Scientist: A phenylalanine on a helix marks our site on an HPt domain-containing protein from Arthrobacter.

The target sequence is: MPGADAAHRFAATYTRMLPARVERINQALDDGDDHQAMDAVLSLKISSAMVGALQMEQHCARLEDALARTDRTGAAAAGEDVTRHQAELEKVLRVPGNKLLPVQALDKEGCSTPNKTGTLESNQTH

The starting nanobody is: QVQLQESGGGLVQAGGSLRLSCAASGSTISGDIVGWYRQAPGKQREFVAISQDGSPYYAGSVKGRFTISRDNAKNTVYLQMNSLEPEDTAVYYCNVANERGDYWGQGTQVTVSA

Predicted structure:
């Protein structure tokens, strides 16, 4: 299935890029380079939405908003949330069978509950 | 290291079309995540389109009017923009993302007059 294979390759690429992308965001924040931080976080936000990593997307959106307001404290807090969530995603992805699934690839697993559509929920099992 | 150069911008009347090109050099972009973003004066850079392996994703405001594509032989990304509206006026930036980084072009101006 070409469509399913492409979606799985996109998710695999997202996973491999995640540590470097978060590092670039943190480096730009440390350098005070708001343009580079904004570029990096927007890229991660959209890639996260596309693979169904919606909590990462939300952390990225908060960071983006804080950067737009020149809210240094808010940006630092949101950046820490991005880093923390990246670590959580990496733990989930190391467990066999726990892979990110793009929204398009979740049709078979999609039930009618709103919380399960296209979403990997790393926090549901505490 | 990937270097990106956009072209194809310009002035166009509402309802018109433009095709933006983004030539990549330094390494092949085959298999990379490619995208287009735009920034209107005084606004944040916003998402327009992203794609890997022919699975495109568009901002709602451009869906049905814009098409992202790539030509791996030319190492080039395209954005076909149809039915342009004044609100599409912005500097358009190409993005390529891979394990080594997120790479951005310098931008090309698109101006849509009423």
């Amino acid at each position: 299935m070409p469509g399913a294979d492409a979606a799985h390759r996109f998710a695999a690429t997202y996973t491999r890029m995640l540590p470097a992308r978060v590092e670039r965001i943190n480096q730009a924040l440390d350098d005070g380079d708001d343009h580079q931080a904004m570029d990096a976080v927007l890229s991660l936000k959209i890639s996260s939405a596309m693979v169904g990593a919606l909590q990462m997307e939300q952390h990225c959106a908060r960071l983006e908003d804080a950067l737009a307001r020149t809210d240094r404290t808010g940006a630092a807090a949101a950046g820490e949330d991005v880093t923390r969530h990246q670590a959580e995603l990496e733990k989930v992805l190391r467990v066999p069978g726990n892979k990110l699934l793009p929204v398009q690839a979740l049709d078979k697993e999609g039930c009618s509950t709103p919380n399960k559509t296209g979403t990997l929920e790393s926090n549901q099992t505490h | 290291q990937v270097q990106l150069q956009e072209s194809g911008g310009g002035l166009v009347q509402a309802g018109g079309s433009l095709r933006l090109s983004c030539a990549a050099s330094g390494s092949t972009i085959s298999g990379d995540i490619v995208g287009w973003y735009r920034q209107a004066p005084g606004k944040q850079r916003e998402f327009v389109a992203i794609s890997q392996d022919g699975s495109p994703y568009y901002a709602g405001s451009v869906k049905g009017r814009f098409t992202i594509s790539r030509d791996n032989a030319k190492n080039t990304v395209y954005l076909q923009m149809n039915s342009l509206e004044p609100e599409d006026t912005a500097v358009y930036y190409c993005n390529v993302a891979n394990e080594r980084g997120d790479y951005w072009g310098q931008g090309t101006q698109v101006t849509v007059s009423a």

Numbering runs sequentially along each chain, not by an antibody scheme. How do we judge mutations?

Colleague: Every structure and binding effect here is computed, not measured. Each step mutates the working design, the best nanobody so far, and is compared with it.

Scientist: What does p.Gln52Thr/p.Glu99Lys/p.Asp102Glu do?

Colleague: Gln52 in CDR2 rests on target Phe10 and hydrogen-bonds to Thr13. In CDR3, Glu99 and Asp102 form salt bridges with target Arg16 and Arg21, respectively. Predicted binding is far weaker, with no reliable pose. Placing lysine near Arg16 may contribute.

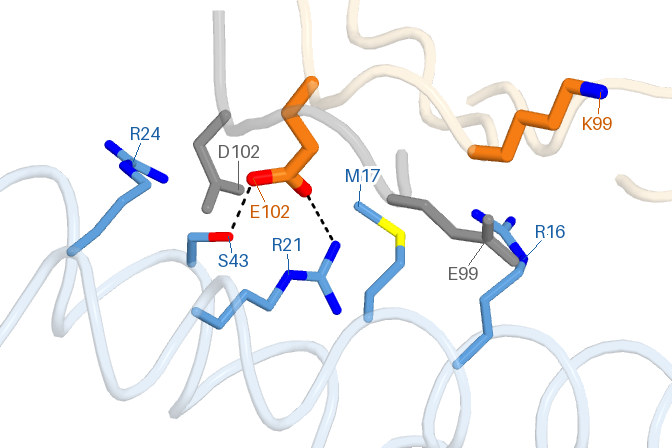
p.Asp102Glu and p.Glu99Lys, old side chains gray and new orange, appear with target Arg16 and Arg21 in blue. Throughout, dashed lines are the polar contacts of just the one model drawn; the description keeps to bonds found in a majority of the models.

Scientist: And p.Ile33Tyr/p.Arg100Glu/p.Gly101Glu?

Colleague: Ile33 in CDR1 lies against target Phe10 and Thr13, while the two CDR3 residues graze target Arg24. The variant ranks much lower. Its placement is uncertain, so contacts cannot explain why.

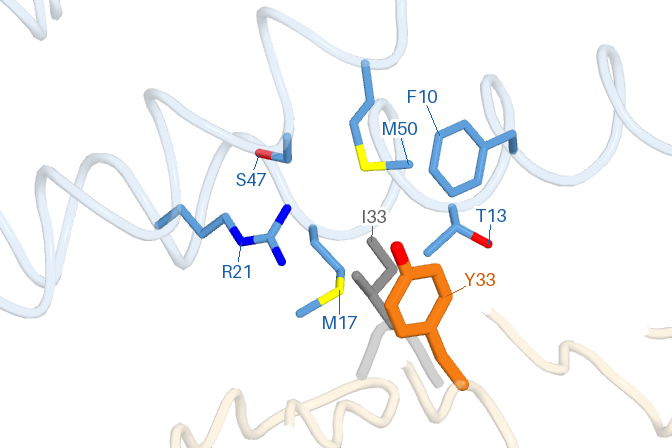
p.Ile33Tyr is shown with target Phe10, Thr13 and Met17.

Scientist: What about p.Asn98Arg alone?

Colleague: Asn98 in CDR3 only brushes target Met17. The mutation is predicted to be very damaging, and no dependable pose emerges. Extra positive charge may sit poorly near the target's arginines in this version of the loop.

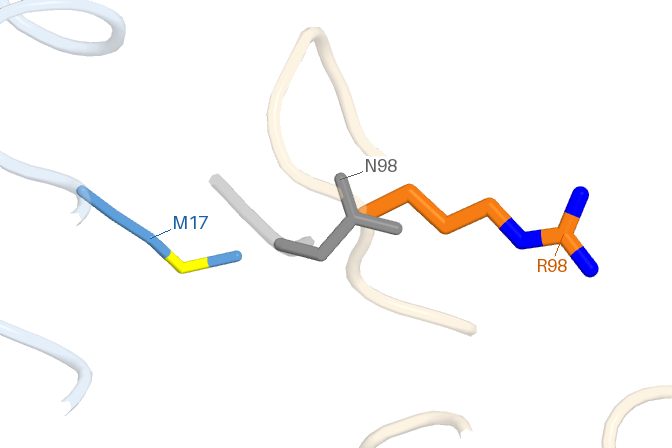
p.Asn98Arg appears beside target Met17.

Scientist: How does p.Ile50Leu/p.Asn98Asp/p.Asp102Gly fare?

Colleague: Ile50 in CDR2 meets target Ile46, Asn98 skims target Met17, and Asp102 bonds to target Arg21 and Ser43. This comes out far behind in the prediction. The pose is unresolved, though losing Asp102's polar contacts is a plausible cause.

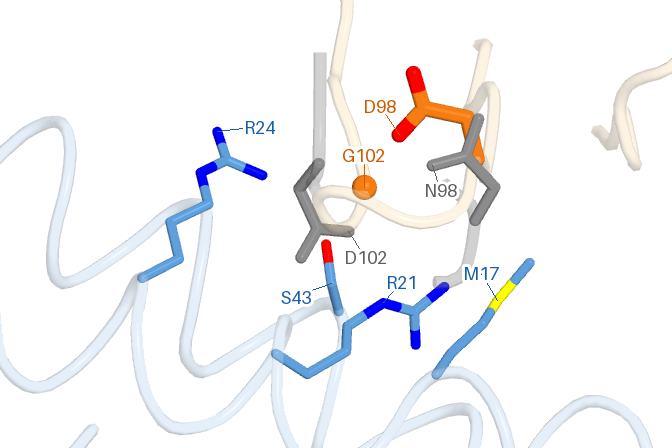
p.Asp102Gly and p.Asn98Asp appear with target Met17, Arg21 and Ser43.

Scientist: And p.Ala97Trp/p.Gly101Tyr/p.Asp102Met?

Colleague: In CDR3, Ala97 sits against target Met17, Gly101 grazes Arg24, and Asp102 pairs with Arg21. Predicted binding is much weaker, without a trustworthy pose. The bulkier side chains may crowd the loop. The starting nanobody remains the working design.

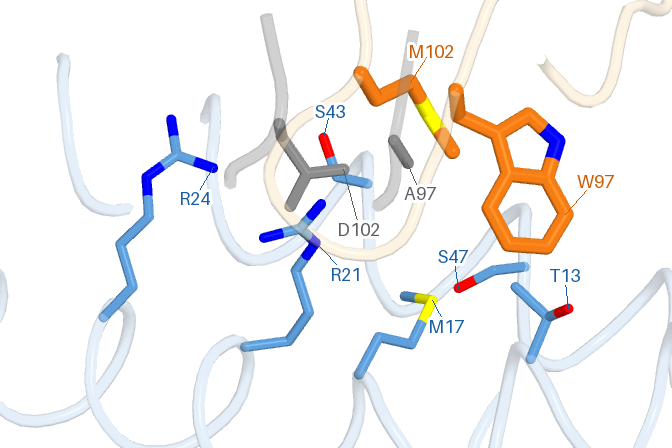
p.Ala97Trp and p.Asp102Met appear with target Met17, Arg21 and Ser43.

Scientist: What happens with p.Gly54Thr/p.Ser55Ile?

Colleague: In CDR2, Gly54 has no lasting partner, and Ser55 brushes target Ala6 and Met50. The pair ranks higher and becomes the working design. Ile55 settles against target Ala6 and Ala7, while Thr54 just reaches Ala6. Added nonpolar contact may outweigh losses elsewhere, including Gln52's hydrogen bond, but neither mutation is tested alone.

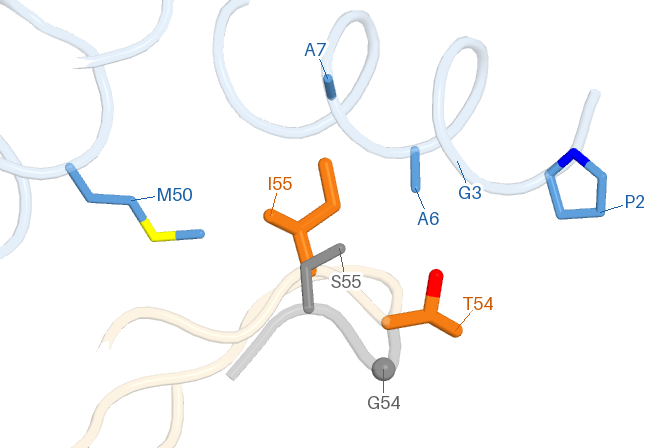
p.Ser55Ile and p.Gly54Thr are shown with target Ala6, Ala7 and Met50.

Scientist: What about p.Gln52Phe?

Colleague: Gln52 now leans on target Phe10 and Thr13. The mutation is predicted to be advantageous and is carried forward. Phe52 keeps those partners and adds target Arg9, with which binder Asp53 gains a salt bridge. The ring probably covers this helix face more fully.

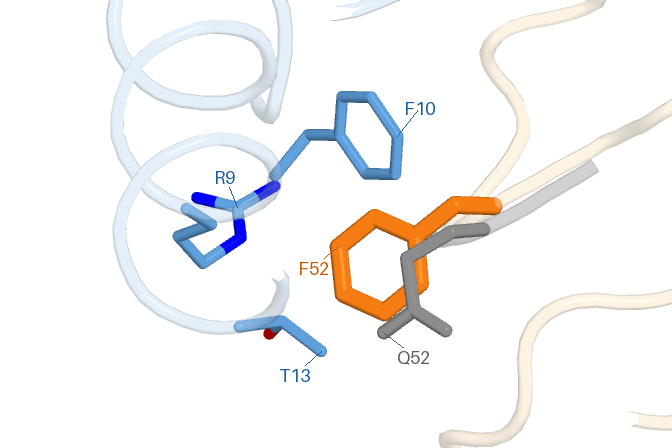
p.Gln52Phe appears with target Arg9, Phe10 and Thr13.

Scientist: And p.Tyr57Lys/p.Asn95Gly/p.Ala97Gln?

Colleague: Tyr57 in CDR2 covers target Ile46, Ala49 and Met50. In CDR3, Asn95 grazes target Ser43, and Ala97 grazes Met17, Arg21 and Ser43. The variant ranks far lower. The pose moves, and although Gln97 hydrogen-bonds to target Arg21, Lys57 hardly reaches the nonpolar patch. Losing that aromatic cover is a likely cost.

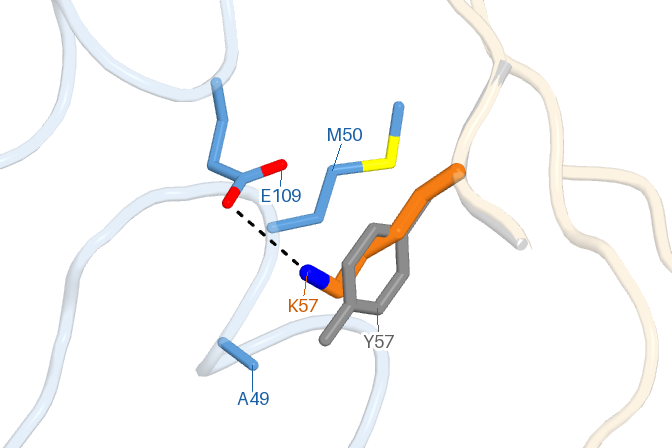
p.Tyr57Lys appears with target Ala49, Met50 and Glu109, the old binder overlaid on the new pose.

Scientist: How about p.Ile33Val/p.Phe52Leu/p.Pro56Arg?

Colleague: Ile33 contacts target Phe10 and Met17, Phe52 spans Arg9, Phe10 and Thr13, and Pro56 in CDR2 skims Met50. The set is predicted to be tolerated, ranking about level, and is not kept. In a shifted pose, Val33 retains target Met17, Leu52 retains Phe10 and Thr13, and Arg56 has no stable partner. The smaller nonpolar side chains apparently suffice here.

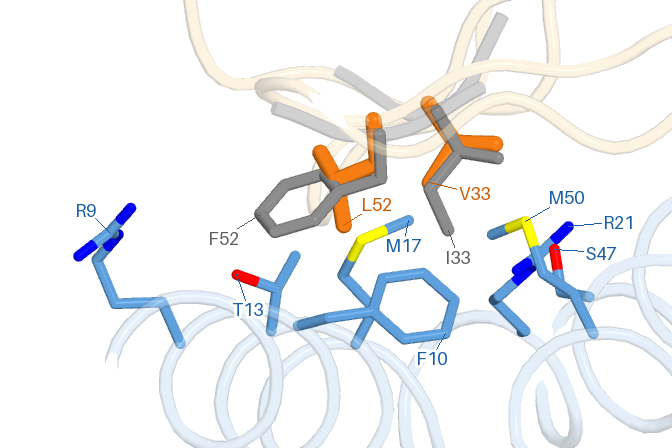
p.Phe52Leu and p.Ile33Val appear with target Phe10, Thr13 and Met17.

Scientist: What does p.Ile50Trp/p.Asn95Ser do?

Colleague: Ile50 nestles against target Ile46 and Met50, and Asn95 brushes Ser43. Predicted binding is far weaker. Trp50 trades target Ile46 for Ser47, Ser95 makes no lasting contact, and binder Ile55, Tyr57 and Asn98 each lose an interaction. Tryptophan may be too large for this spot.

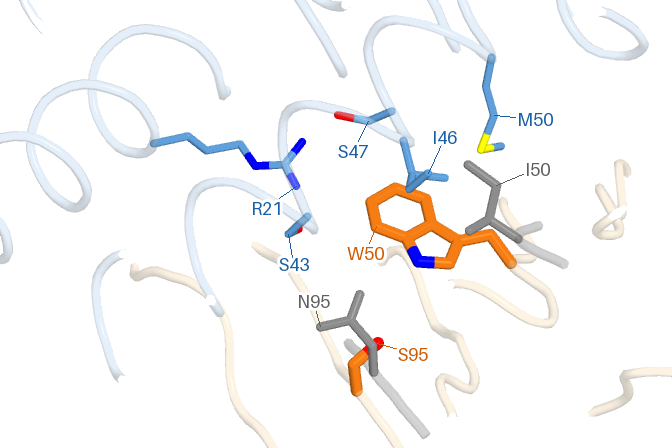
p.Ile50Trp and p.Asn95Ser appear with target Ser43, Ile46, Ser47 and Met50.

Scientist: And p.Thr54Val/p.Tyr57Ile/p.Glu99Pro?

Colleague: Thr54 has no regular partner, and Tyr57 covers the target's Ile46 patch. Glu99 pairs with target Arg16, touches Met17 and makes a backbone hydrogen bond to Arg24. This falls far behind in the prediction. Ile57 keeps only target Met50, and Pro99 only Met17. Proline lacks both the charge and a backbone NH, so polar losses probably compound the reduced packing.

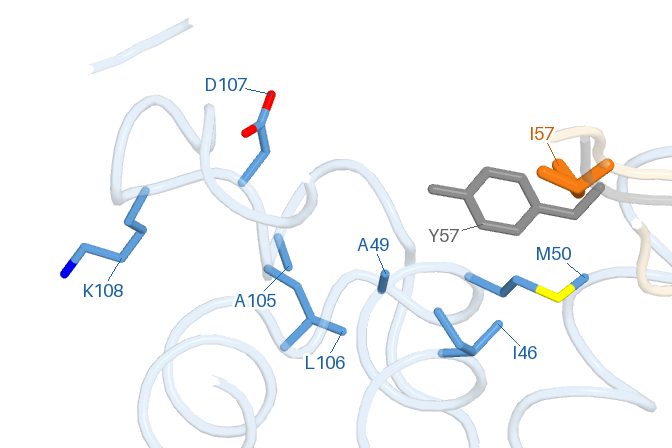
p.Tyr57Ile is shown with target Ile46, Ala49 and Met50.

Scientist: What about p.Ile50Lys?

Colleague: Ile50 lies on target Ile46 and Met50. The mutation is predicted to be harmful. Lysine reaches both, but binder Tyr37, Ile55 and Asn98 each lose a contact. A charge probably suits this greasy surface poorly.

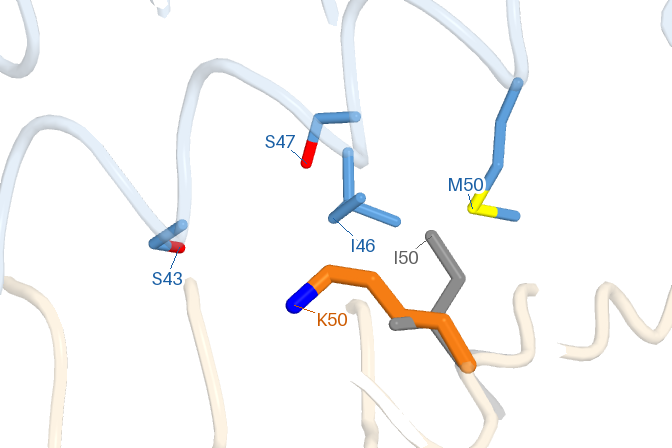
p.Ile50Lys appears with target Ile46 and Met50.

Scientist: How does p.Pro56Val/p.Asn98Ser/p.Glu99Asn fare?

Colleague: Pro56 grazes target Met50. Asn98 and Glu99 make backbone hydrogen bonds to target Arg24, and Glu99 also pairs with Arg16. The variant ranks lower. The nanobody shifts and the new residues make only glancing contacts, suggesting those polar links matter.

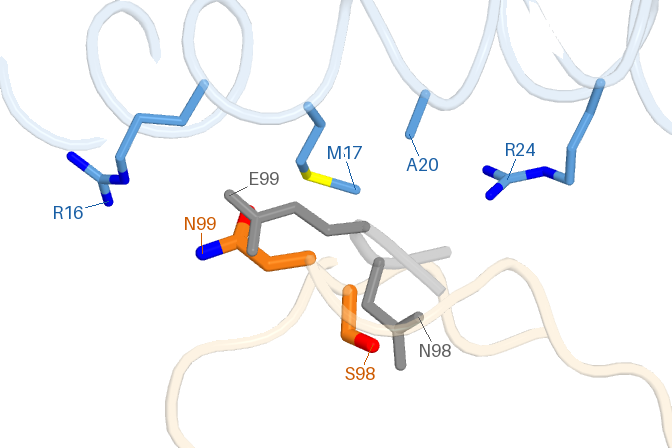
p.Glu99Asn and p.Asn98Ser appear with target Arg16, Met17 and Arg24.

Scientist: And p.Thr54Gly/p.Asn98Ser?

Colleague: Thr54 lacks a consistent contact, while Asn98 has its backbone bond to target Arg24. Predicted binding is weaker. Ser98 merely skims target Met17 and Arg24, though binder Asn95 gains a hydrogen bond to target Ser43. The lost Arg24 bond or a floppier CDR2 could be responsible.

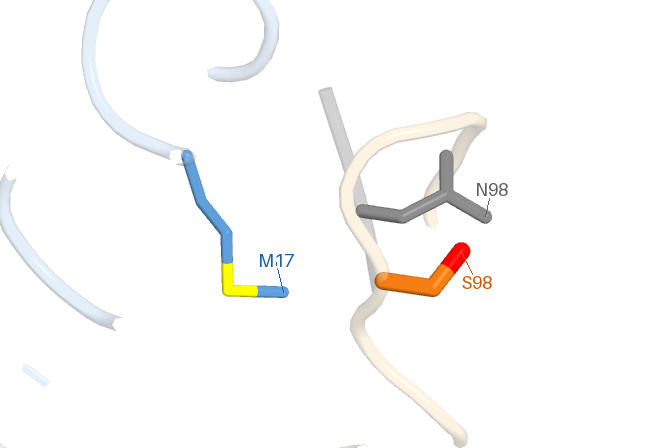
p.Asn98Ser is shown beside target Met17.

Scientist: What happens with p.Gly31Thr/p.Tyr58Phe?

Colleague: Gly31 in CDR1 brushes target Met17, and Tyr58 in CDR2 has no stable partner. The pair is predicted to be harmless but brings no clear gain, so the working design stands. Thr31 holds no contact and Phe58 just reaches target Gln104, so both seem peripheral.

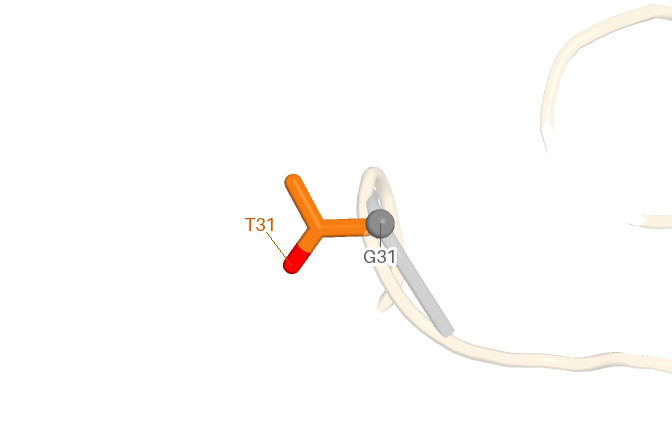
p.Gly31Thr is shown with no target residue near enough to draw.

Scientist: And p.Pro56Thr/p.Asn98Arg/p.Arg100Ala?

Colleague: Pro56 skims target Met50, Asn98 bonds to target Arg24, and Arg100 grazes that same arginine. This comes out ahead in the prediction and becomes the working design. The pose shifts, shedding some nonpolar contacts. Ala100 now makes a backbone hydrogen bond to target Arg24, Arg98 brushes Met17 and Arg24, and Thr56 brushes Glu109. Arg98 alone ranks far lower in the starting nanobody, so removing Arg100 may offset its charge, although CDR2 also differs now.

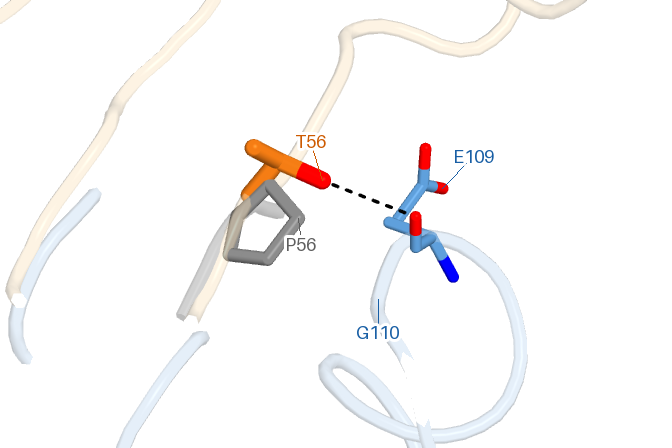
p.Pro56Thr appears with target Glu109 and Gly110.

Scientist: What does p.Phe52Gln do?

Colleague: Phe52 spans target Arg9, Phe10 and Thr13. The reversion ranks lower. In an altered pose, Gln52 hydrogen-bonds to target Thr13 and the backbone of Phe10 but leaves Arg9. Those bonds apparently do not replace the ring's packing.

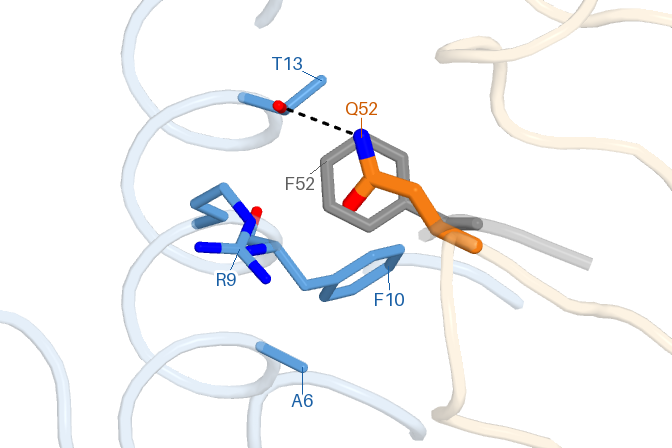
p.Phe52Gln is shown with target Arg9, Phe10 and Thr13.

Scientist: Which design is best overall?

Colleague: The one carrying p.Gln52Phe/p.Gly54Thr/p.Ser55Ile/p.Pro56Thr/p.Asn98Arg/p.Arg100Ala. It ranks far higher than the start, with a confidently predicted interface.

Its sequence is: QVQLQESGGGLVQAGGSLRLSCAASGSTISGDIVGWYRQAPGKQREFVAISFDTITYYAGSVKGRFTISRDNAKNTVYLQMNSLEPEDTAVYYCNVAREAGDYWGQGTQVTVSA

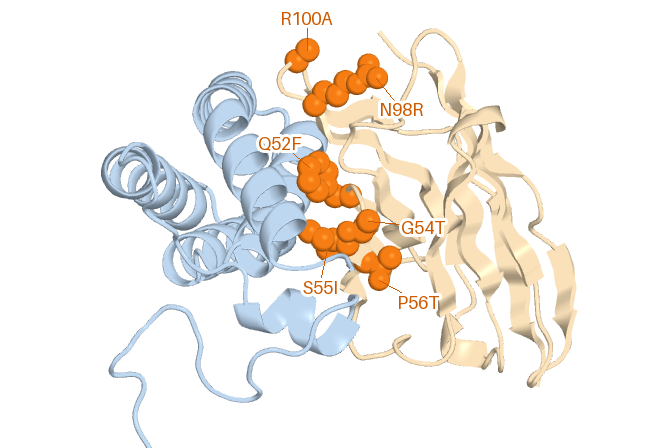
The whole complex shows the target in pale blue, the binder in pale orange and side chains differing from the start as orange spheres.

Scientist: So what does this target want from a binder?

Colleague: The predictions favor nonpolar cover over two patches. Around target Phe10 and Ala6, that means binder Ile33, Phe52 and Ile55, with Val33 and Leu52 tolerated in one combination. On target Ile46 and Met50, it means a medium aliphatic residue at binder position 50 and an aromatic at 57, supported by framework Phe47.

Around these, they favor acidic binder residues at 53 and 99 facing target Arg9 and Arg16, and a CDR3 backbone able to bond to target Arg24. Binder Asp102 by target Ser43 seems worth keeping, though it is never changed alone. Framework Arg45 and Lys63 pair with target Asp39 and Glu109, but no step tests them.

The predictions argue against lysine or great bulk at binder position 50, glutamine at 52, and combinations that strip Tyr57 or Glu99 or make CDR3 more positive.